Engineer: A tryptophan sits on a helix at this site, near a loop and a short strand. The target is a type II toxin-antitoxin system HicB family antitoxin from Blautia: MNYCILLKYSAEEKRYVVTVPDLPGCMADGESPNEAYENVKIVMREWMETAQADGRPIPEPVFGRDKF

The starting binder is an antibody Fv, numbered sequentially along each chain: VH: QVQLVQSGAEVKKPGASVKVSCKASGYLLYLSIISWVRQAPGQGIEWMGWIQQWESKLNYAQKVQGRVTMTTDRSTSTAYMDLRSLRSDDTAVYYCARSVYFPGEPILFSSLMDVWGQGTTVTVSS VL: DVVMTQSPLSLPVTLGQPASISCRSSQSILESDGNTNLNWFQQRPGQSPRRLIYKVSKRASGVPDRFSGSGSGTDFTLKISRVEAEDVGFYYCMQLSKDTFTFGGGTKVEIK

This is the structural model for those sequences.
Amino acid sequence: MNYCILLKYSAEEKRYVVTVPDLPGCMADGESPNEAYENVKIVMREWMETAQADGRPIPEPVFGRDKF
Amino acid sequence: QVQLVQSGAEVKKPGASVKVSCKASGYLLYLSIISWVRQAPGQGIEWMGWIQQWESKLNYAQKVQGRVTMTTDRSTSTAYMDLRSLRSDDTAVYYCARSVYFPGEPILFSSLMDVWGQGTTVTVSS
Amino acid sequence: DVVMTQSPLSLPVTLGQPASISCRSSQSILESDGNTNLNWFQQRPGQSPRRLIYKVSKRASGVPDRFSGSGSGTDFTLKISRVEAEDVGFYYCMQLSKDTFTFGGGTKVEIK
Repeated sequence: MNYCILLKYSAEEKRYVVTVPDLPGCMADGESPNEAYENVKIVMREWMETAQADGRPIPEPVFGRDKF
Repeated sequence: QVQLVQSGAEVKKPGASVKVSCKASGYLLYLSIISWVRQAPGQGIEWMGWIQQWESKLNYAQKVQGRVTMTTDRSTSTAYMDLRSLRSDDTAVYYCARSVYFPGEPILFSSLMDVWGQGTTVTVSS
Repeated sequence: DVVMTQSPLSLPVTLGQPASISCRSSQSILESDGNTNLNWFQQRPGQSPRRLIYKVSKRASGVPDRFSGSGSGTDFTLKISRVEAEDVGFYYCMQLSKDTFTFGGGTKVEIK
């Protein structure tokens, strides 16, 4: 996995939320940072598989690379 | 493998409510639109509505508007359809079906209703 | 509201012969991006529906190549090039436009 992820705590949901900026709509949550991270890996796989089945291009992992 | 498993058959009297569950296994609901349809005995398929968990979007068919509530529970990967004020013509097999949704896109993409639950028979009789 | 009309309502076929099912919409379902969300579903006796065709002509995963879809605008067709015994059941077209799903009334395919 070579995409940047953004992890935050949602006080409203009282859960950790992970999003993947380069993959629109790819997100998950969990009761801990580790759970949210493991869940988003599963969602990323589904995102990629569905995009491939649709013939959609897979976005390049570009978010945040300019800042390293 | 992705599967949707629905709750068991229900027998209800007119005026009661029914709540059907649809549990996803083999994936998480974060990218899903869950549609609910029903099929009365000897009839075709009637769409009831859909719900999208991530953006809190939903749309109900006009025929059931005001009597239906669709919800999801992310922690259990389960969708629910609650139909109130039951009438005899609500007797049907109720199905859930998932679609994969890409935010910023119409829900018109190739994964529309690609996985179906096994169906839940609801019988409404006096 | 879009109405989807299928014909015929009942289609007796001979094994190994072609079959054709028509679906017509009450108005164009062509989207502004040039795509048409016209789908075909198969429901075998006692089973849940399964998707056969999406976007008019694209076969879903695991669907045999004897199934094909075509059409544009308001007129759409599902064809089975050589009917097999397992193809018995009901077939439904379905469209999605303006966040609303609409199914055709169904076509019963049976072996004569």

Analyst: Every structure and effect we discuss comes from computational prediction, and none is measured.

Engineer: The first candidate changes heavy-chain tyrosine 27 to aspartate, tryptophan 54 to isoleucine and phenylalanine 102 to serine, plus light-chain tyrosine 54 to aspartate. On the target, Tyr27 meets Glu46, Trp54 meets Met27, Phe102 lies against Trp47, Thr50, Ala51 and Arg56, and the light-chain tyrosine grazes Ala53. Is that favourable?

Analyst: No, it is predicted to be strongly unfavourable. No reliable binding arrangement emerges. Losing so much aromatic surface may be responsible, but no single mutation can be blamed.

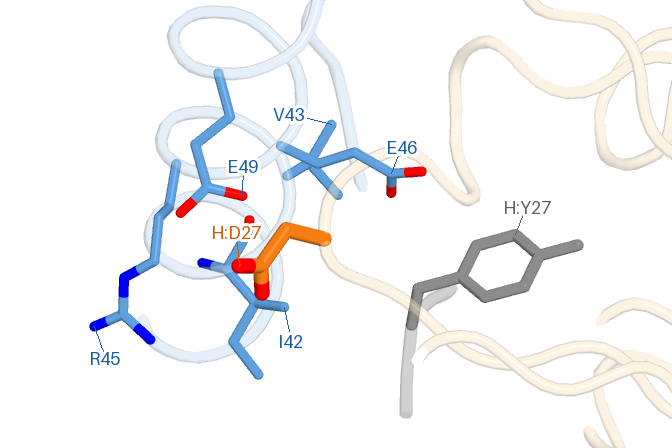
Heavy-chain tyrosine 27 (gray) to aspartate (orange), overlaid on the earlier pose, with target residues including Val43 and Glu46 in blue. Only one of the repeated predictions is pictured each time, with dashes for its possible hydrogen bonds; the text follows the consensus of the predictions, so the two can differ.

Engineer: What happens with heavy-chain glycine 26 to aspartate, serine 32 to histidine and serine 111 to histidine, plus light-chain glutamate 31 to aspartate? Only Ser111 reaches the target, brushing Thr50 and Asp54.

Analyst: Predicted binding improves, and this becomes the running best. His32 hydrogen-bonds to target Glu46, and His111 rests on Thr50. These contacts may outweigh placing Asp26 near the similarly charged Glu46, though their contributions aren't separated. Light-chain Asp31 makes no lasting contact.

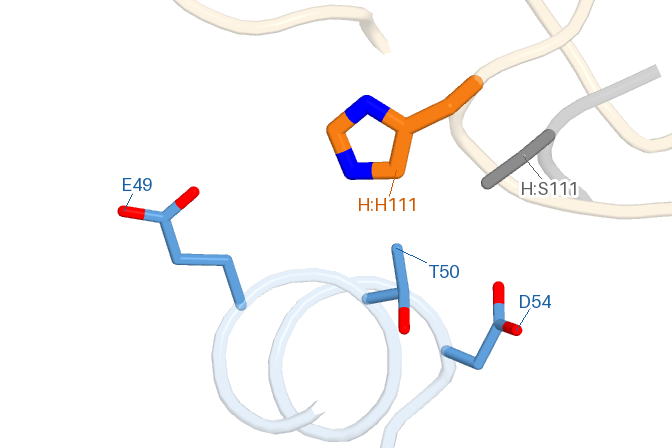
Heavy-chain serine 111 to histidine, with target Glu49, Thr50 and Asp54.

Engineer: Heavy-chain Phe102 now touches target Gly25, Val43, Glu46, Trp47 and Thr50. How does phenylalanine 102 to leucine change affinity?

Analyst: It is expected to lower it sharply, and the binder can't be placed reliably. Leucine is hydrophobic too, so this spot between loop and helix probably needs the broad, flat ring.

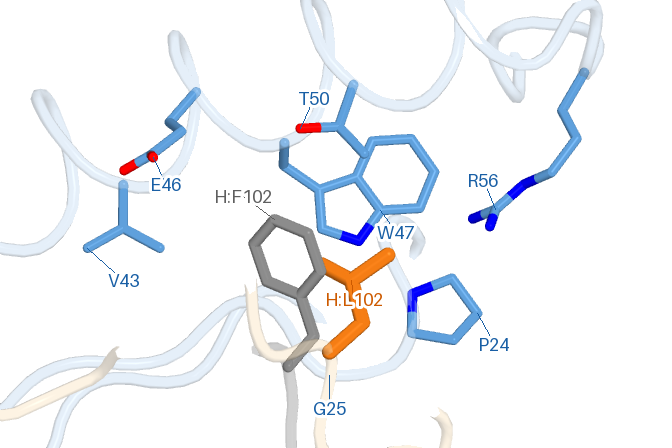
Heavy-chain phenylalanine 102 to leucine, with target Gly25, Val43, Trp47 and Thr50.

Engineer: Consider heavy-chain tryptophan 54 to tyrosine, where the tryptophan lies against target Met27 and Asp29. Does it raise, lower or preserve binding?

Analyst: It raises modelled binding and is carried forward. Tyr54 keeps the Met27 contact, heavy-chain Leu31 joins it there, and light-chain Lys55 hydrogen-bonds to the backbone of target Asp54. A smaller ring may let its neighbours settle closer.

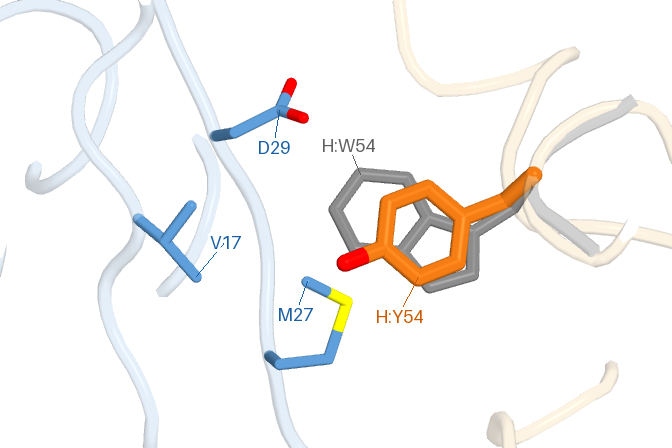
Heavy-chain tryptophan 54 to tyrosine, with target Met27 and Asp29.

Engineer: Is heavy-chain serine 56 to arginine likely to hurt? The serine has no persistent target contact.

Analyst: Yes, it hurts in the prediction. Arg56 forms a salt bridge with target Glu13, but heavy-chain Leu28 leaves Val43, and Leu31 leaves Met27 and Ala28. A peripheral charge pair apparently doesn't repay that lost packing.

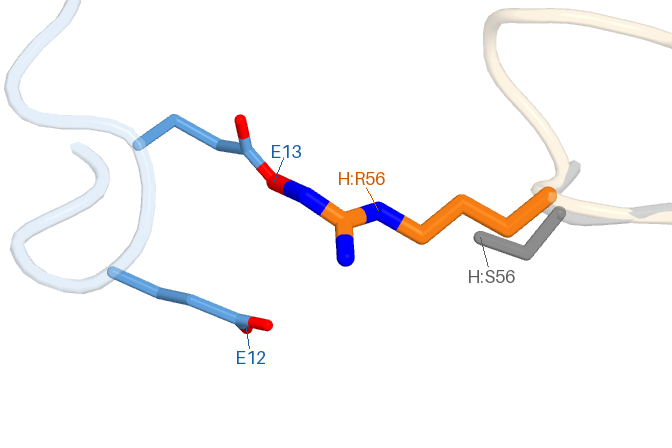
Heavy-chain serine 56 to arginine, the earlier binder overlaid on the new pose, with target Glu12 and Glu13.

Engineer: Heavy-chain Glu105 rests on target Pro24. Does the glutamate 105 to phenylalanine candidate retain less affinity than the running best?

Analyst: Yes, it is computed to retain less. The ring touches Pro24 and Trp47, but heavy-chain Tyr30 loses its bond to the target's Asp29 backbone, and Leu28 leaves Asn39. Extra bulk here may disturb the fit elsewhere.

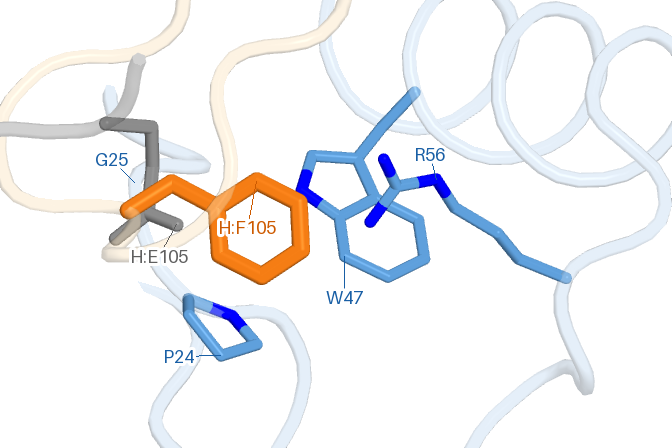
Heavy-chain glutamate 105 to phenylalanine, with target Pro24 and Trp47.

Engineer: Take heavy-chain tyrosine 30 to glutamate, phenylalanine 102 to tyrosine, glutamate 105 to aspartate and leucine 108 to lysine. On the target, Tyr30 hydrogen-bonds to Asp29, Phe102 occupies the Trp47 patch, Glu105 meets Pro24, and Leu108 meets Thr50 and Arg56. Is the combination favourable?

Analyst: No, the prediction is very unfavourable, with no dependable pose. Glutamate near Asp29 and lysine near Arg56 could both be repelled, and the added hydroxyl might crowd the patch, but these effects can't be separated.

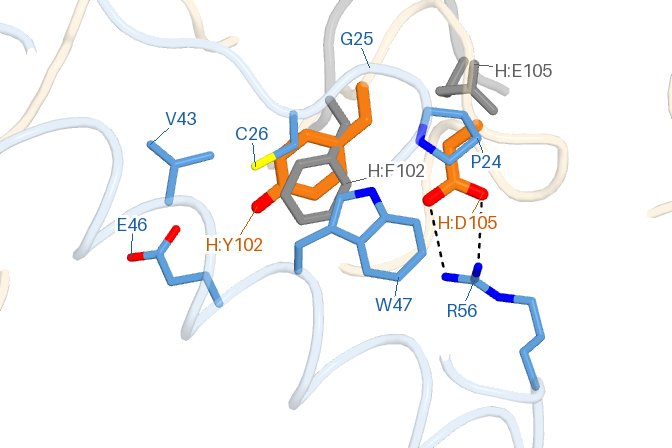
Heavy-chain phenylalanine 102 to tyrosine and glutamate 105 to aspartate, with target Pro24, Gly25 and Trp47.

Engineer: What happens if we go with heavy-chain tyrosine 30 to lysine? The tyrosine lies against target Asp29, hydrogen-bonding to its backbone and side chain.

Analyst: Predicted binding gets weaker. Lys30 makes a salt bridge with Asp29, but lacks the backbone bond and sits near the target's positive Arg15. This mixed-charge surface seems to suit the neutral tyrosine better.

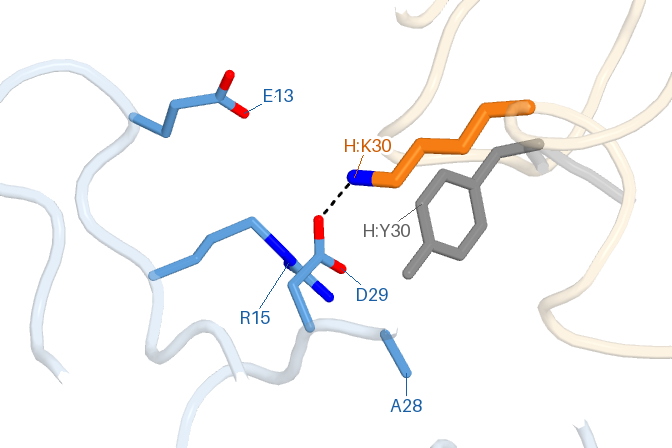
Heavy-chain tyrosine 30 to lysine, with target Arg15 and Asp29.

Engineer: How does light-chain tyrosine 54 to glycine change affinity? This framework tyrosine touches target Ala53 and hydrogen-bonds to its backbone.

Analyst: It raises predicted affinity and joins the running best. Glycine makes no stable contact, but heavy-chain Arg74 bonds to the target's Asp29 backbone, Glu105 reaches Gly25, and Phe109 reaches Arg56. Heavy-chain Ser110 loses its contacts with Ala53 and Asp54, yet removing the ring may let the heavy chain seat better overall.

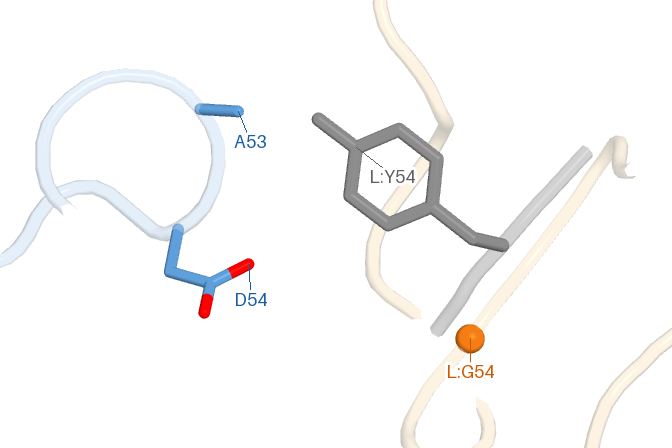
Light-chain tyrosine 54 to glycine, with target Ala53 and Asp54.

Engineer: Consider heavy-chain tyrosine 54 to valine, at the contact with target Met27. Does binding rise, fall or hold?

Analyst: It falls in the model. Valine loses Met27, probably because it is too short to reach where either aromatic ring does.

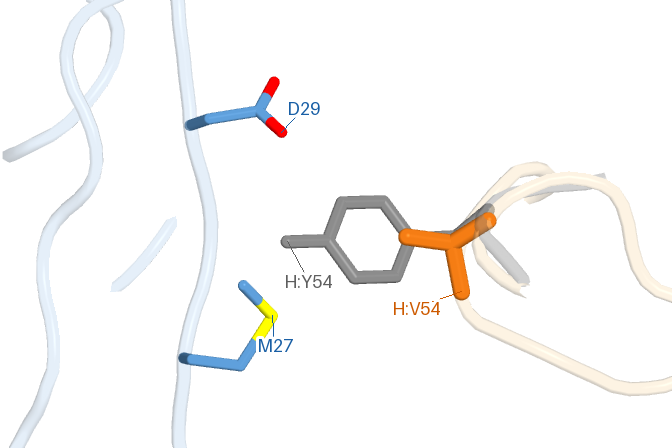
Heavy-chain tyrosine 54 to valine, with target Met27 and Asp29.

Engineer: Heavy-chain Leu31 sits against target Ala28. Is leucine 31 to tyrosine likely to hurt the interaction?

Analyst: Yes, it is predicted to hurt badly. Tyr31 touches Met27 and Ala28 and hydrogen-bonds to Asp29, while heavy-chain Tyr30 loses its own backbone bond there and Leu28 leaves Asn39. The tyrosines may compete, though the contacts hardly explain so large a drop.

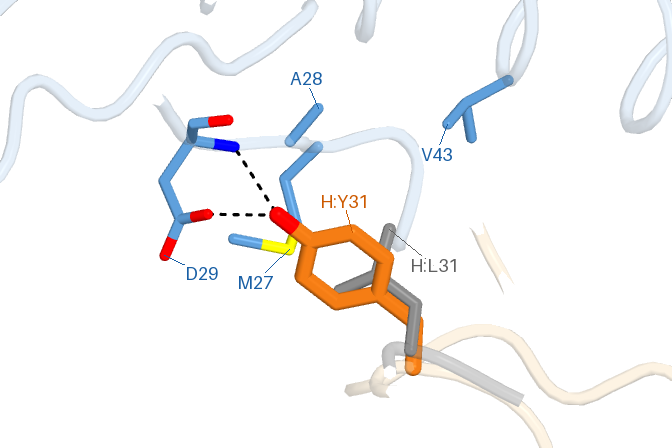
Heavy-chain leucine 31 to tyrosine, with target Met27, Ala28 and Asp29.

Engineer: Now heavy-chain glutamate 105 to isoleucine, histidine 111 to asparagine and leucine 112 to alanine, plus light-chain leucine 30 to valine. Glu105 touches target Pro24 and Gly25, His111 touches Thr50 and bonds to Asp54, and neither leucine engages steadily. Does this candidate retain less affinity?

Analyst: Yes, its computed affinity is lower. Ile105 keeps only Pro24, and Asn111 hydrogen-bonds to Thr50 but loses Asp54. The alanine and valine remain unengaged. Thinner contact with loop and helix may explain it, without singling out a mutation.

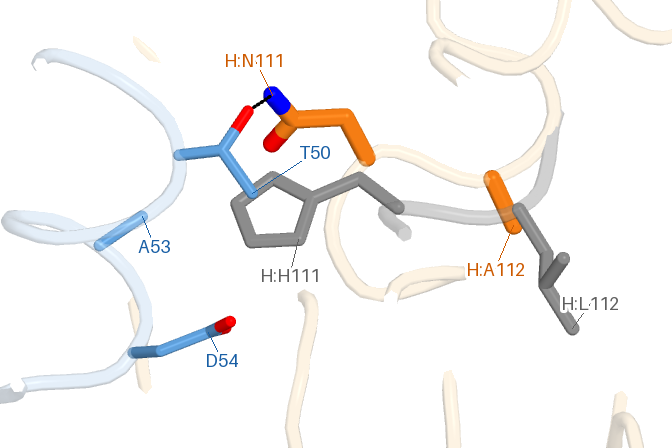
Heavy-chain histidine 111 to asparagine and leucine 112 to alanine, with target Thr50, Ala53 and Asp54.

Engineer: Heavy-chain Arg98 forms a salt bridge with target Glu46. Is arginine 98 to serine favourable?

Analyst: No, it is modelled as unfavourable. The bridge goes, and heavy-chain His111 lets go of target Asp54. Serine presumably lacks both the reach and the charge needed.

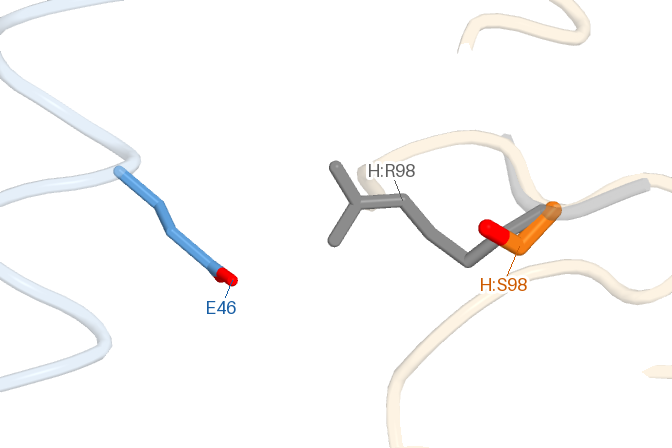
Heavy-chain arginine 98 to serine, with target Glu46.

Engineer: What happens with heavy-chain glutamate 105 to serine, where the glutamate lies along target Pro24 and Gly25?

Analyst: Predicted binding gets much weaker. Serine only skims Pro24, the binder shifts, and heavy-chain Phe109 leaves target Arg56. Since phenylalanine also falls short here, glutamate's combination of length, flexibility and charge may matter.

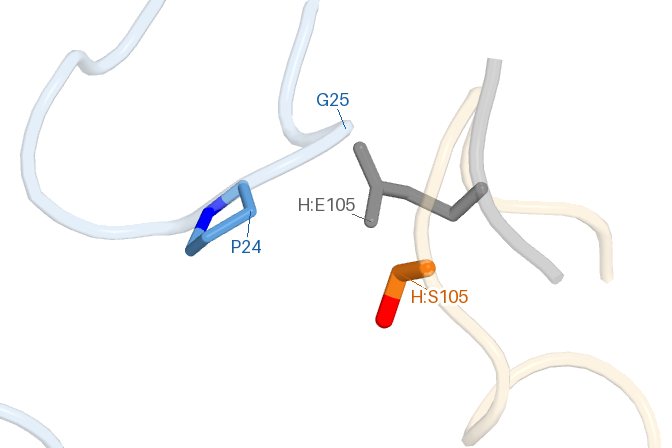
Heavy-chain glutamate 105 to serine, with target Pro24 and Gly25.

Engineer: How does heavy-chain arginine 98 to valine change affinity, given that arginine's pairing with target Glu46?

Analyst: It is expected to lower it greatly. As with serine, the lost bridge is the likely cause. Heavy-chain Val100 also leaves Glu46, and light-chain Lys55 loses its salt bridge with target Asp54.

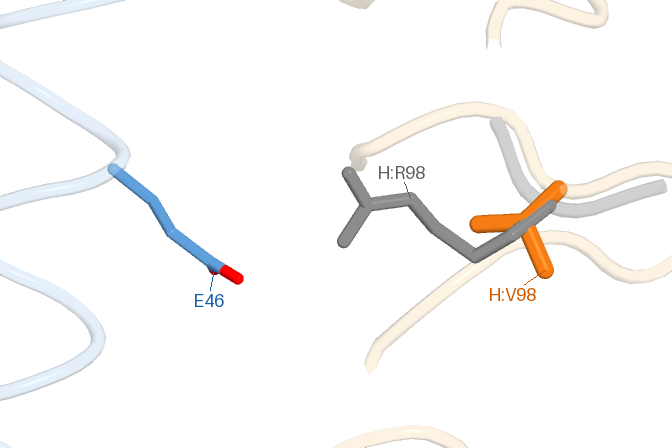
Heavy-chain arginine 98 to valine, with target Glu46.

Engineer: Which design is best overall?

Analyst: The one carrying heavy-chain Asp26, His32, Tyr54 and His111 with light-chain Asp31 and Gly54. Its predicted binding is far better than the start's, with a confidently modelled interface: VH: QVQLVQSGAEVKKPGASVKVSCKASDYLLYLHIISWVRQAPGQGIEWMGWIQQYESKLNYAQKVQGRVTMTTDRSTSTAYMDLRSLRSDDTAVYYCARSVYFPGEPILFSHLMDVWGQGTTVTVSS VL: DVVMTQSPLSLPVTLGQPASISCRSSQSILDSDGNTNLNWFQQRPGQSPRRLIGKVSKRASGVPDRFSGSGSGTDFTLKISRVEAEDVGFYYCMQLSKDTFTFGGGTKVEIK

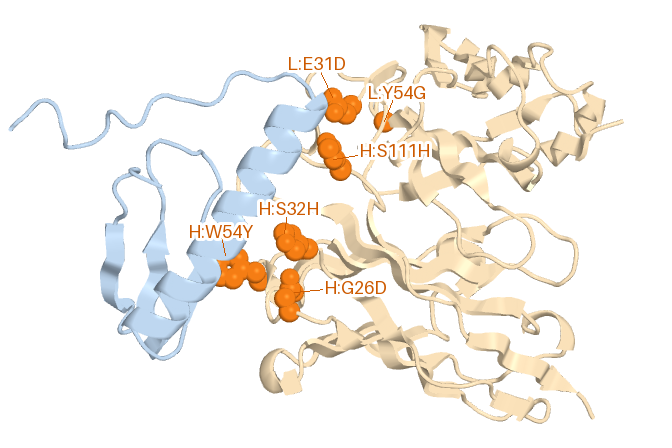
The final complex, with the target pale blue, the binder pale orange and side chains that differ from the start as orange spheres.

Engineer: So what does this target want from a binder?

Analyst: Along the target's helix, the predictions favour heavy-chain Phe102 against Trp47 and a long, positive Arg98 paired with Glu46. Heavy-chain His32 and His111 add hydrogen bonds to Glu46 and Asp54, though their benefit is seen only within a group. At the target's strand, the favoured heavy-chain residues are a hydrogen-bonding Tyr30 at Asp29, an aliphatic Leu31 on Ala28 and a medium-sized ring, Tyr54, on Met27. Heavy-chain Glu105 suits the target's Pro24 loop, while light-chain position 54 does better without its ring.

The predictions argue against shortening these heavy-chain contact residues, and against adding a ring or salt bridge at the cost of existing packing and backbone hydrogen bonds.